# Side-chain recognition between a nanobody and a DUF2280 protein

The target is a DUF2280 domain-containing protein from Acinetobacter baumannii.

Target sequence: MARLNKRVKLYIVRSLATYETPSETARGVQEEFGITVTKQQCEAYDPTKKTGQDLSEEFKTEFYRVRKEMNDNLRANPIANIAYRLKRL

Starting nanobody, numbered sequentially along the chain: QVQLQESGGGLVQPGGSLRLSCAASGFLPGITTMGWFRQAPGKEREFVAASSIYSGRTNYADSVKGRFTISTDNAKNTVYLQMNSLNSGDTAVYYCAARALGQRADYGPENFRYWGQGTQVTVSS

Every structure here is a prediction, and every effect on binding is computed from those models rather than measured.

## CDR1 and CDR2

The first variant changes the nanobody's Pro29 to Ser and Gly56 to Glu, and predicted affinity rises sharply. Pro29 in CDR1 simply rests against the target's Val66, whereas serine keeps that contact and adds hydrogen bonds to Arg65 and Glu69. In CDR2, Gly56 only grazes the target's Arg7, while glutamate lies along it and forms a salt bridge. Elsewhere, the binder's Tyr54 gains contact with Leu10, Leu101 with Arg14, and the Gly102 backbone with Arg27. Both replacements supply plausible polar partners, though their shares cannot be separated. This variant becomes the parent, the design on which further replacements are made.

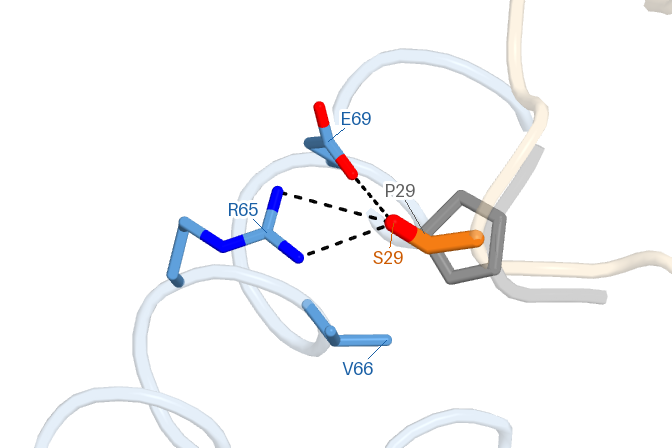
Pro29 to Ser beside the target's Arg65, Val66 and Glu69, with the old side chain gray, the new one orange and target residues blue. These views use one predicted model apiece and draw its polar contacts as dashes; the text goes by what most predictions agree on, which may be fewer bonds.

Combining Ser52 to Leu, Tyr54 to Phe and Ala105 to Glu makes the modelled interface deteriorate severely. No reliable complex emerges. In the parent, Ser52 skims the target's Glu32, Tyr54 nestles among Leu10, Tyr11, Arg14 and Phe33, and Ala105 meets Glu31. A new carboxylate beside Glu31 could be repelled, but the other changes may also contribute.

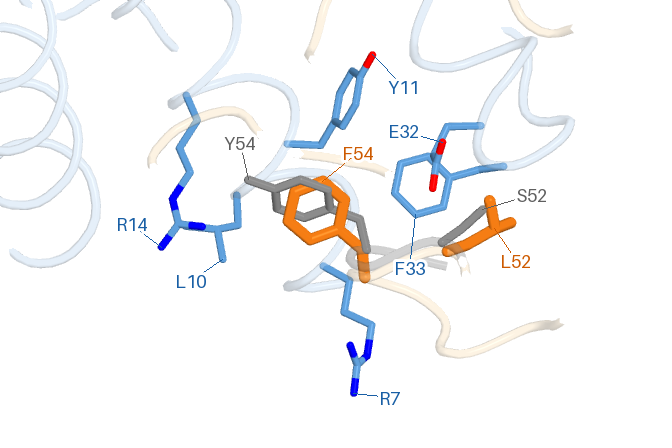
Tyr54 to Phe and Ser52 to Leu, overlaid on the parent's pose near the target's Arg7, Tyr11, Arg14, Glu32 and Phe33.

With Glu56 to Trp alone, predicted affinity falls steeply. The binder can no longer be placed with confidence. Tryptophan is bulky and neutral, so it cannot reproduce the salt bridge to the target's Arg7, and it may also be hard to accommodate.

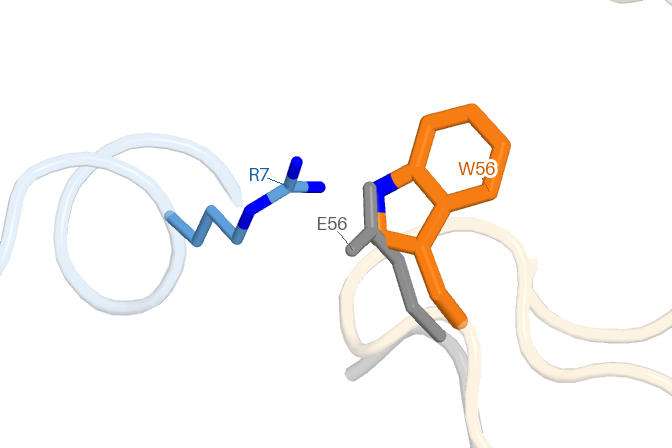
Glu56 to Trp, superimposed on the parent's pose beside the target's Arg7.

Changing Glu56 to Asp increases predicted affinity. The shorter acid keeps the salt bridge to the target's Arg7 without lying along its side chain. The binder's Tyr54 gains a backbone hydrogen bond to Arg7, while Ser55 loses some contact with Glu32. A shorter reach may seat the loop more favorably. Asp56 is carried forward.

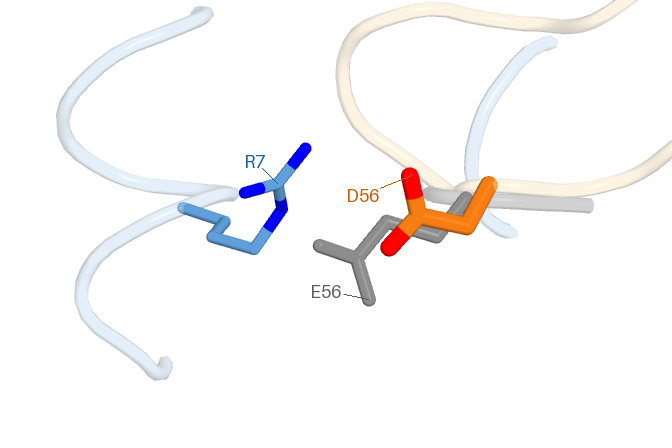
Glu56 to Asp next to the target's Arg7.

Tyr54 to Phe together with Asp56 to Gly brings a large fall in predicted affinity. The model settles on no dependable arrangement. The pair removes the tyrosine hydroxyl from a residue that hydrogen-bonds to the target's Arg14, and also the acid that pairs with Arg7. This variant alone cannot say which loss matters more.

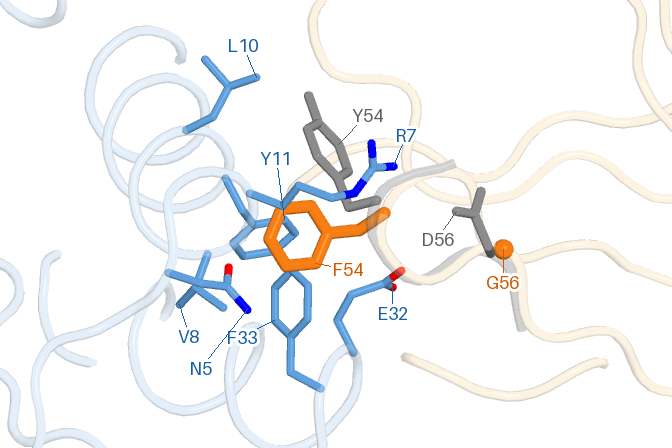
Tyr54 to Phe and Asp56 to Gly, laid onto the parent's pose near the target's Arg7, Leu10, Tyr11 and Phe33.

When Ser55 goes to Arg, the modelled interface deteriorates drastically. The parent's serine hydrogen-bonds to the target's Glu32 and sits against Phe33, but the variant has no credible docking. Although arginine complements glutamate in charge, it is probably too long for a place that serine already fills.

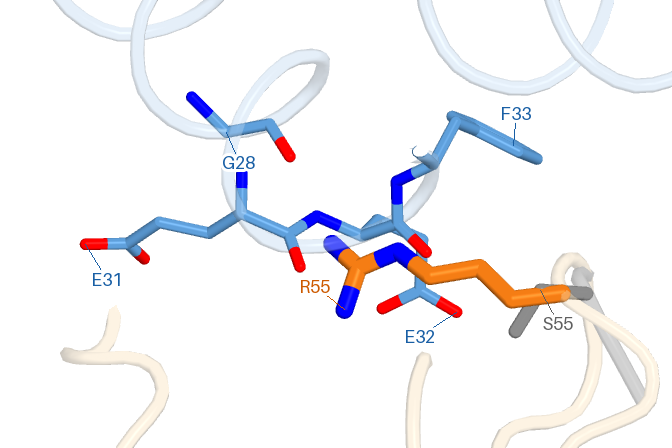
Ser55 to Arg in the parent's pose, with the target's Gly28, Glu31, Glu32 and Phe33.

Ser52 to Asn decreases predicted affinity greatly. The complex becomes uncertain, even though the serine makes only marginal contact with the target's Glu32. The contacts do not explain this, though a small residue here may help shape CDR2.

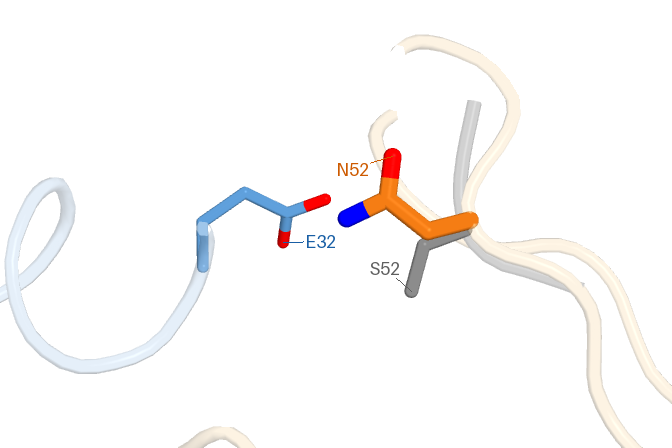
Ser52 to Asn, overlaid on the parent's pose beside the target's Glu32.

## The aromatic contacts

After Phe27 to Leu in CDR1, predicted affinity falls markedly. The phenylalanine ring spreads across the target's Thr18, Val66, Glu69, Met70 and Asn73, while leucine reaches only Glu69 and Met70. Both side chains are hydrophobic, so the patch appears to need the breadth of the ring as well as its nonpolar character.

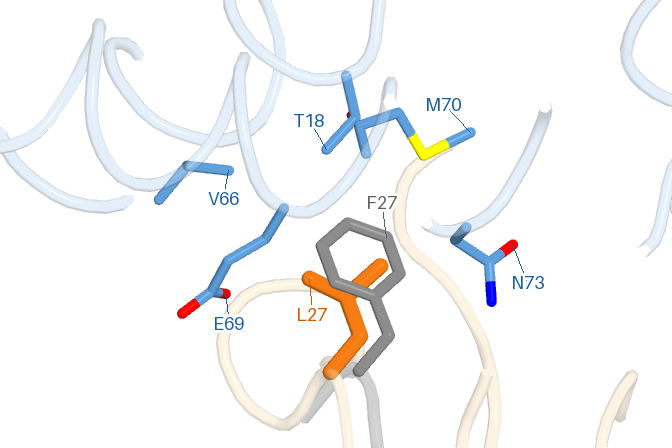
Phe27 to Leu among the target's Thr18, Val66, Glu69, Met70 and Asn73.

Tyr54 to Phe, made by itself, leaves predicted affinity essentially unchanged. The ring still lies among the target's Leu10, Tyr11, Arg14 and Phe33. Hydrogen bonds to Arg7 and Arg14 disappear, and the binder's Arg104 gains contact with Arg27. The ring thus seems to matter more than the hydroxyl, which shifts suspicion for the earlier losses toward the replacements that accompanied it, including Asp56 to Gly. The parent keeps tyrosine.

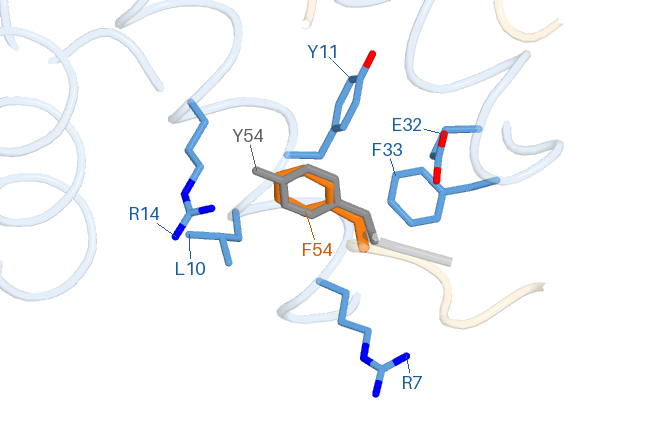
Tyr54 to Phe, surrounded by the target's Arg7, Leu10, Tyr11, Arg14, Glu32 and Phe33.

Pairing Tyr54 to Phe with Asp106 to Asn, the next variant holds predicted affinity about level. Phe54 again keeps the ring contacts and loses the hydrogen bonds, while the binder's Arg57 gains a hydrogen bond to the backbone of the target's Glu32. Neither residue at CDR3 position 106 touches the target consistently, which may be why its charge matters little. The parent stays as it is.

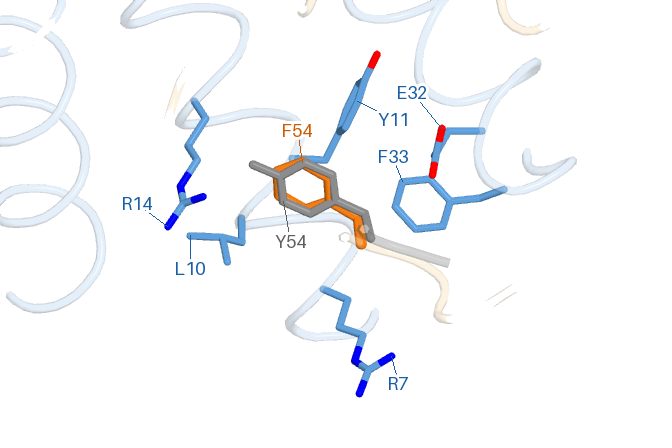
Tyr54 to Phe in the variant with Asn106, shown with the target's Arg7, Leu10, Tyr11, Arg14, Glu32 and Phe33.

## CDR3 and CDR2 near the target's glutamates

The CDR3 replacements Gly102 to Glu and Arg104 to Asn cause a steep decrease in predicted affinity. The variant cannot be docked reliably. In the parent, Gly102 just brushes the target's Glu20, and Arg104 does the same at Glu31. Making the loop more negative near these acids could be unfavorable, as could losing the flexibility of glycine.

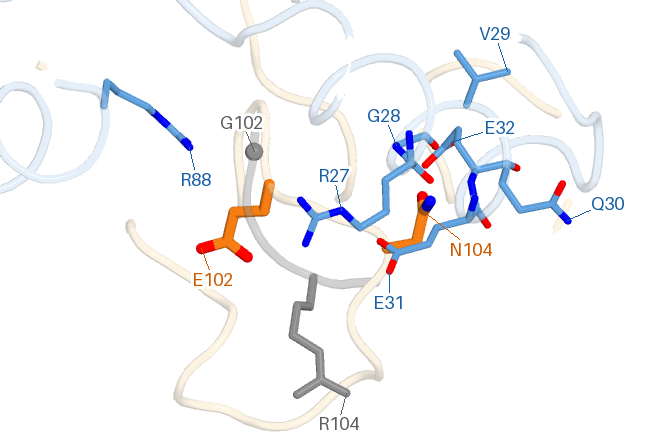
Arg104 to Asn and Gly102 to Glu, placed on the parent's pose near the target's Arg27, Gln30, Glu31 and Glu32.

With Tyr54 to Arg and Gly102 to Val, the modelled interface deteriorates greatly. No convincing binding mode remains. Arginine would replace a well-packed ring with a positive charge near the target's Arg7 and Arg14, while branched valine could strain a backbone suited to glycine. Either could be responsible.

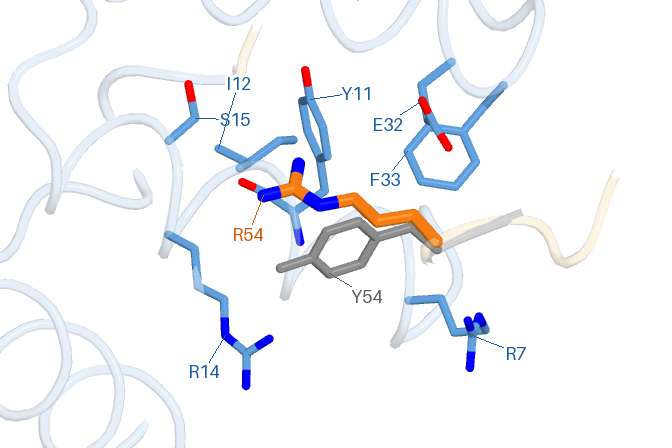
Tyr54 to Arg, superimposed on the parent's pose near the target's Arg7, Tyr11, Arg14 and Phe33.

Ser55 to Asn sends predicted affinity down sharply. The binder's placement is again unresolved. Asparagine can form hydrogen bonds, yet it does not stand in for serine at the target's Glu32 and Phe33. Taken with the arginine result, this suggests a tight limit on size or geometry.

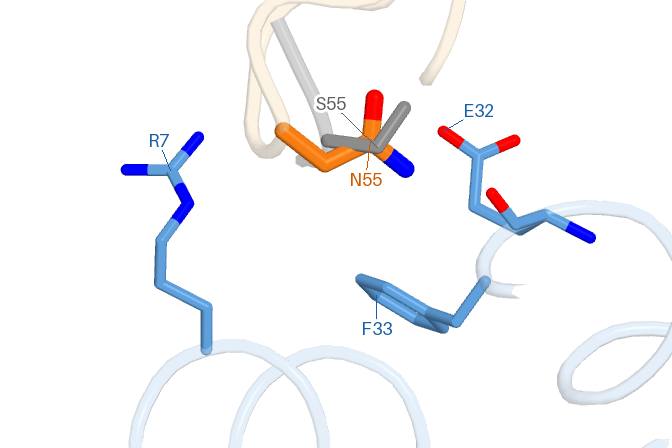
Ser55 to Asn, laid onto the parent's pose beside the target's Arg7, Glu32 and Phe33.

For Ser52 to Phe with Ser55 to Ala, the fall in predicted affinity is large. The prediction yields no trustworthy complex. Alanine is small but lacks the hydroxyl with which Ser55 can bond to the target's Glu32, and phenylalanine adds bulk at a position where asparagine already fares poorly. The two effects cannot be disentangled.

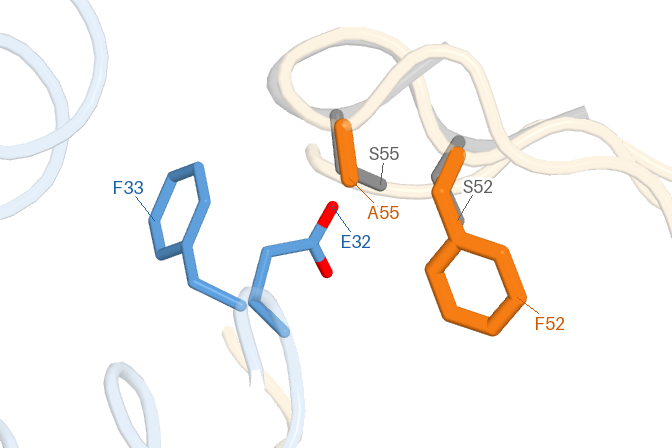
Ser55 to Ala and Ser52 to Phe in the parent's pose, next to the target's Glu32 and Phe33.

## The surface around the target's Tyr11

A variant carrying Thr33 to Ala, Tyr54 to Phe and Leu101 to Phe improves the modelled interface. Ala33 gives up threonine's faint contact with the target's Glu32, and the binder's Ser55 now rests against that residue. Phe54 retains its ring contacts and the backbone hydrogen bond to Arg7, but not the bond to Arg14. Phe101 covers Tyr11, Arg14 and Ser15 as leucine does, perhaps more fully. Since Phe54 alone is neutral, the gain probably involves position 33 or 101, although neither is isolated. All three replacements pass into the new parent.

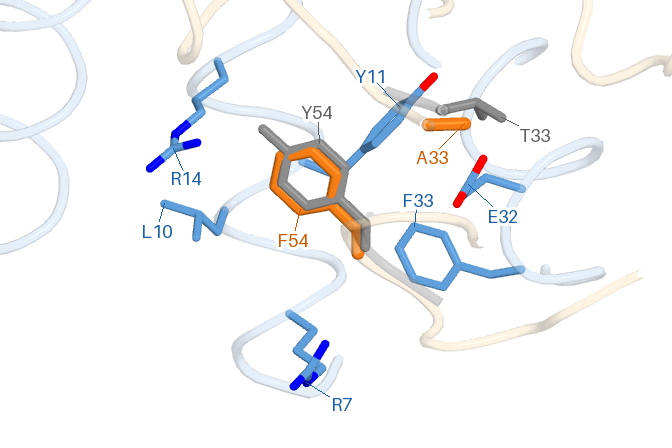
Tyr54 to Phe and Thr33 to Ala, with the target's Arg7, Leu10, Tyr11, Arg14, Glu32 and Phe33.

Under Thr32 to Arg, Ser52 to Tyr and Phe54 to Ile, predicted affinity decreases steeply. The new contacts look attractive. Where threonine hardly reaches the target, Arg32 hydrogen-bonds to Tyr11 and forms salt bridges with Glu31 and Glu32, and Tyr52 also leans on Glu32. However, Ile54 touches Arg7, Leu10 and Tyr11 while losing Arg14 and Phe33. The binder's Phe27 loses Thr18, and Arg104 and Ala105 lose contacts with Glu31. Added salt bridges apparently do not make up for disturbed packing across the loops.

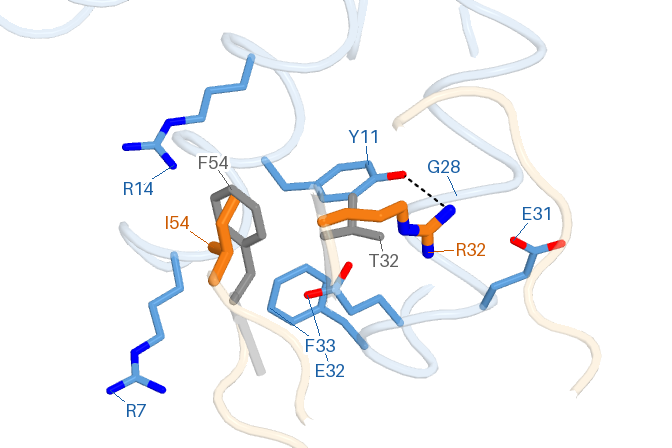
Phe54 to Ile and Thr32 to Arg near the target's Arg7, Tyr11, Arg14, Glu31, Glu32 and Phe33.

## Polar contacts and their neighbors

Replacing Ser29 with Gly and Arg104 with Ile lowers predicted affinity. Glycine loses the hydrogen bonds to the target's Arg65 and Glu69 and keeps only glancing contacts. In this parent Arg104 forms a salt bridge with Glu31, despite lying near the like-charged Arg27, whereas isoleucine scarcely meets Glu31. Each replacement removes a polar pairing, so both may contribute.

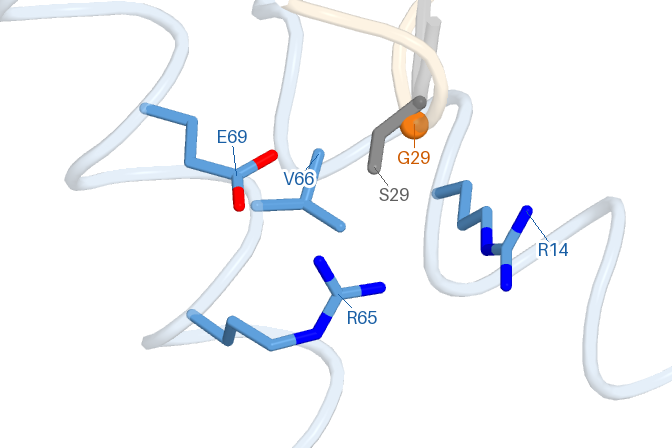
Ser29 to Gly beside the target's Arg14, Arg65, Val66 and Glu69.

Gly30 to Asp, Ser55 to Pro and Arg113 to Lys together make the modelled interface deteriorate severely. The binder finds no well-defined position. Proline cannot donate a hydrogen bond to the target's Glu32 as Ser55 does, and it constrains the loop. Aspartate adds charge and bulk where Gly30 skirts Thr18, while lysine preserves the positive charge near Lys87. Proline is a plausible culprit, but it is not tested alone.

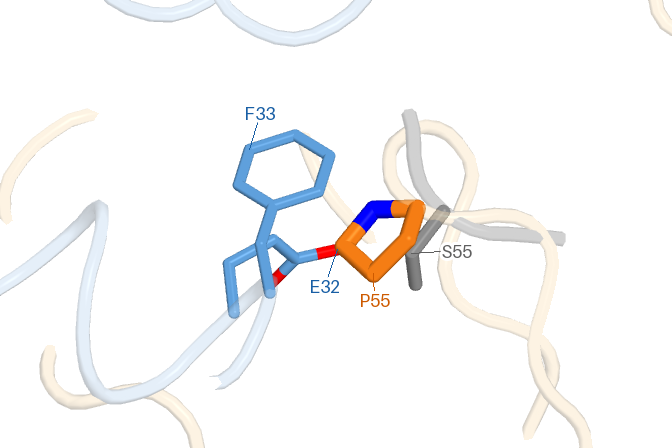
Ser55 to Pro, overlaid on the parent's pose by the target's Glu32 and Phe33.

With Ser52 to Ile, Arg57 to Gln and Phe101 to Val, predicted affinity falls substantially. Ile52 is as remote from the target's Glu32 as serine is, but neighboring Ser55 loses both its hydrogen bond and its packing there. Gln57 abandons arginine's contact with Phe33, including the hydrogen bond to its backbone. Val101 reaches only Ser15, losing Tyr11 and Arg14. The loss may be shared between CDR2 and CDR3.

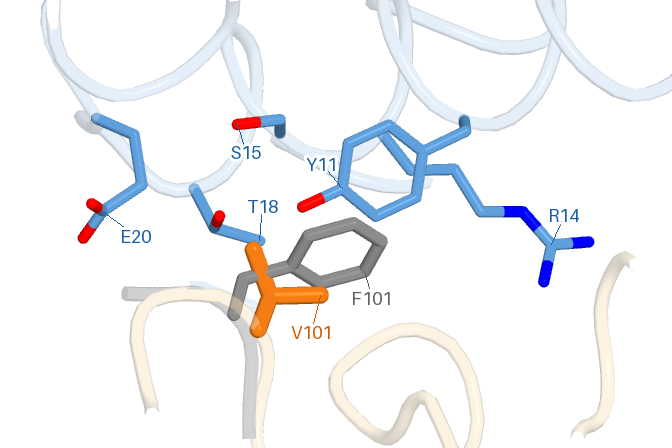
Phe101 to Val with the target's Tyr11, Arg14, Ser15, Thr18 and Glu20.

## What the target asks of a binder

The best design carries Ser29, Ala33, Phe54, Asp56 and Phe101. Its complex is modelled with confidence, and its predicted affinity is far above that of the starting nanobody.

Final sequence: QVQLQESGGGLVQPGGSLRLSCAASGFLSGITAMGWFRQAPGKEREFVAASSIFSDRTNYADSVKGRFTISTDNAKNTVYLQMNSLNSGDTAVYYCAARAFGQRADYGPENFRYWGQGTQVTVSS

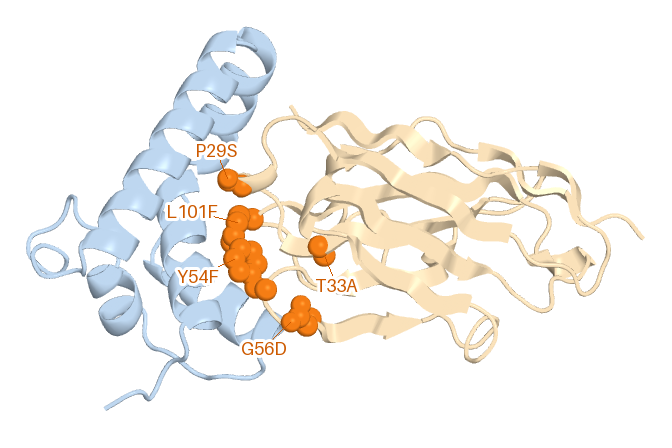
The whole final complex, with the target pale blue, the binder pale orange and side chains that differ from the start as orange spheres.

The predictions favor broad nonpolar side chains at three binder positions. Phe27 spans the patch around the target's Met70. An aromatic ring at 54, either tyrosine or phenylalanine, fits among Leu10, Tyr11, Arg14 and Phe33. Phenylalanine or leucine at 101 covers Tyr11, Arg14 and Ser15.

Around these, the models favor closely matched polar groups. Position 56 calls for an acid facing the target's Arg7, with aspartate preferred to glutamate, and position 55 for serine against Glu32. On the evidence of combined replacements only, Ser29 suits Arg65 and Glu69, Arg57 suits Phe33, and Arg104 suits Glu31.

The predictions argue against enlarging the binder's Ser52 or Ser55, removing the charge at 56, or trading the rings at 27 and 54 for nonaromatic side chains. Less certainly, they disfavor shrinking 101 to valine, replacing Gly102, and placing new acids near the target's Glu20 or Glu31. An extra charge pair is not expected to help if the surrounding fit is lost.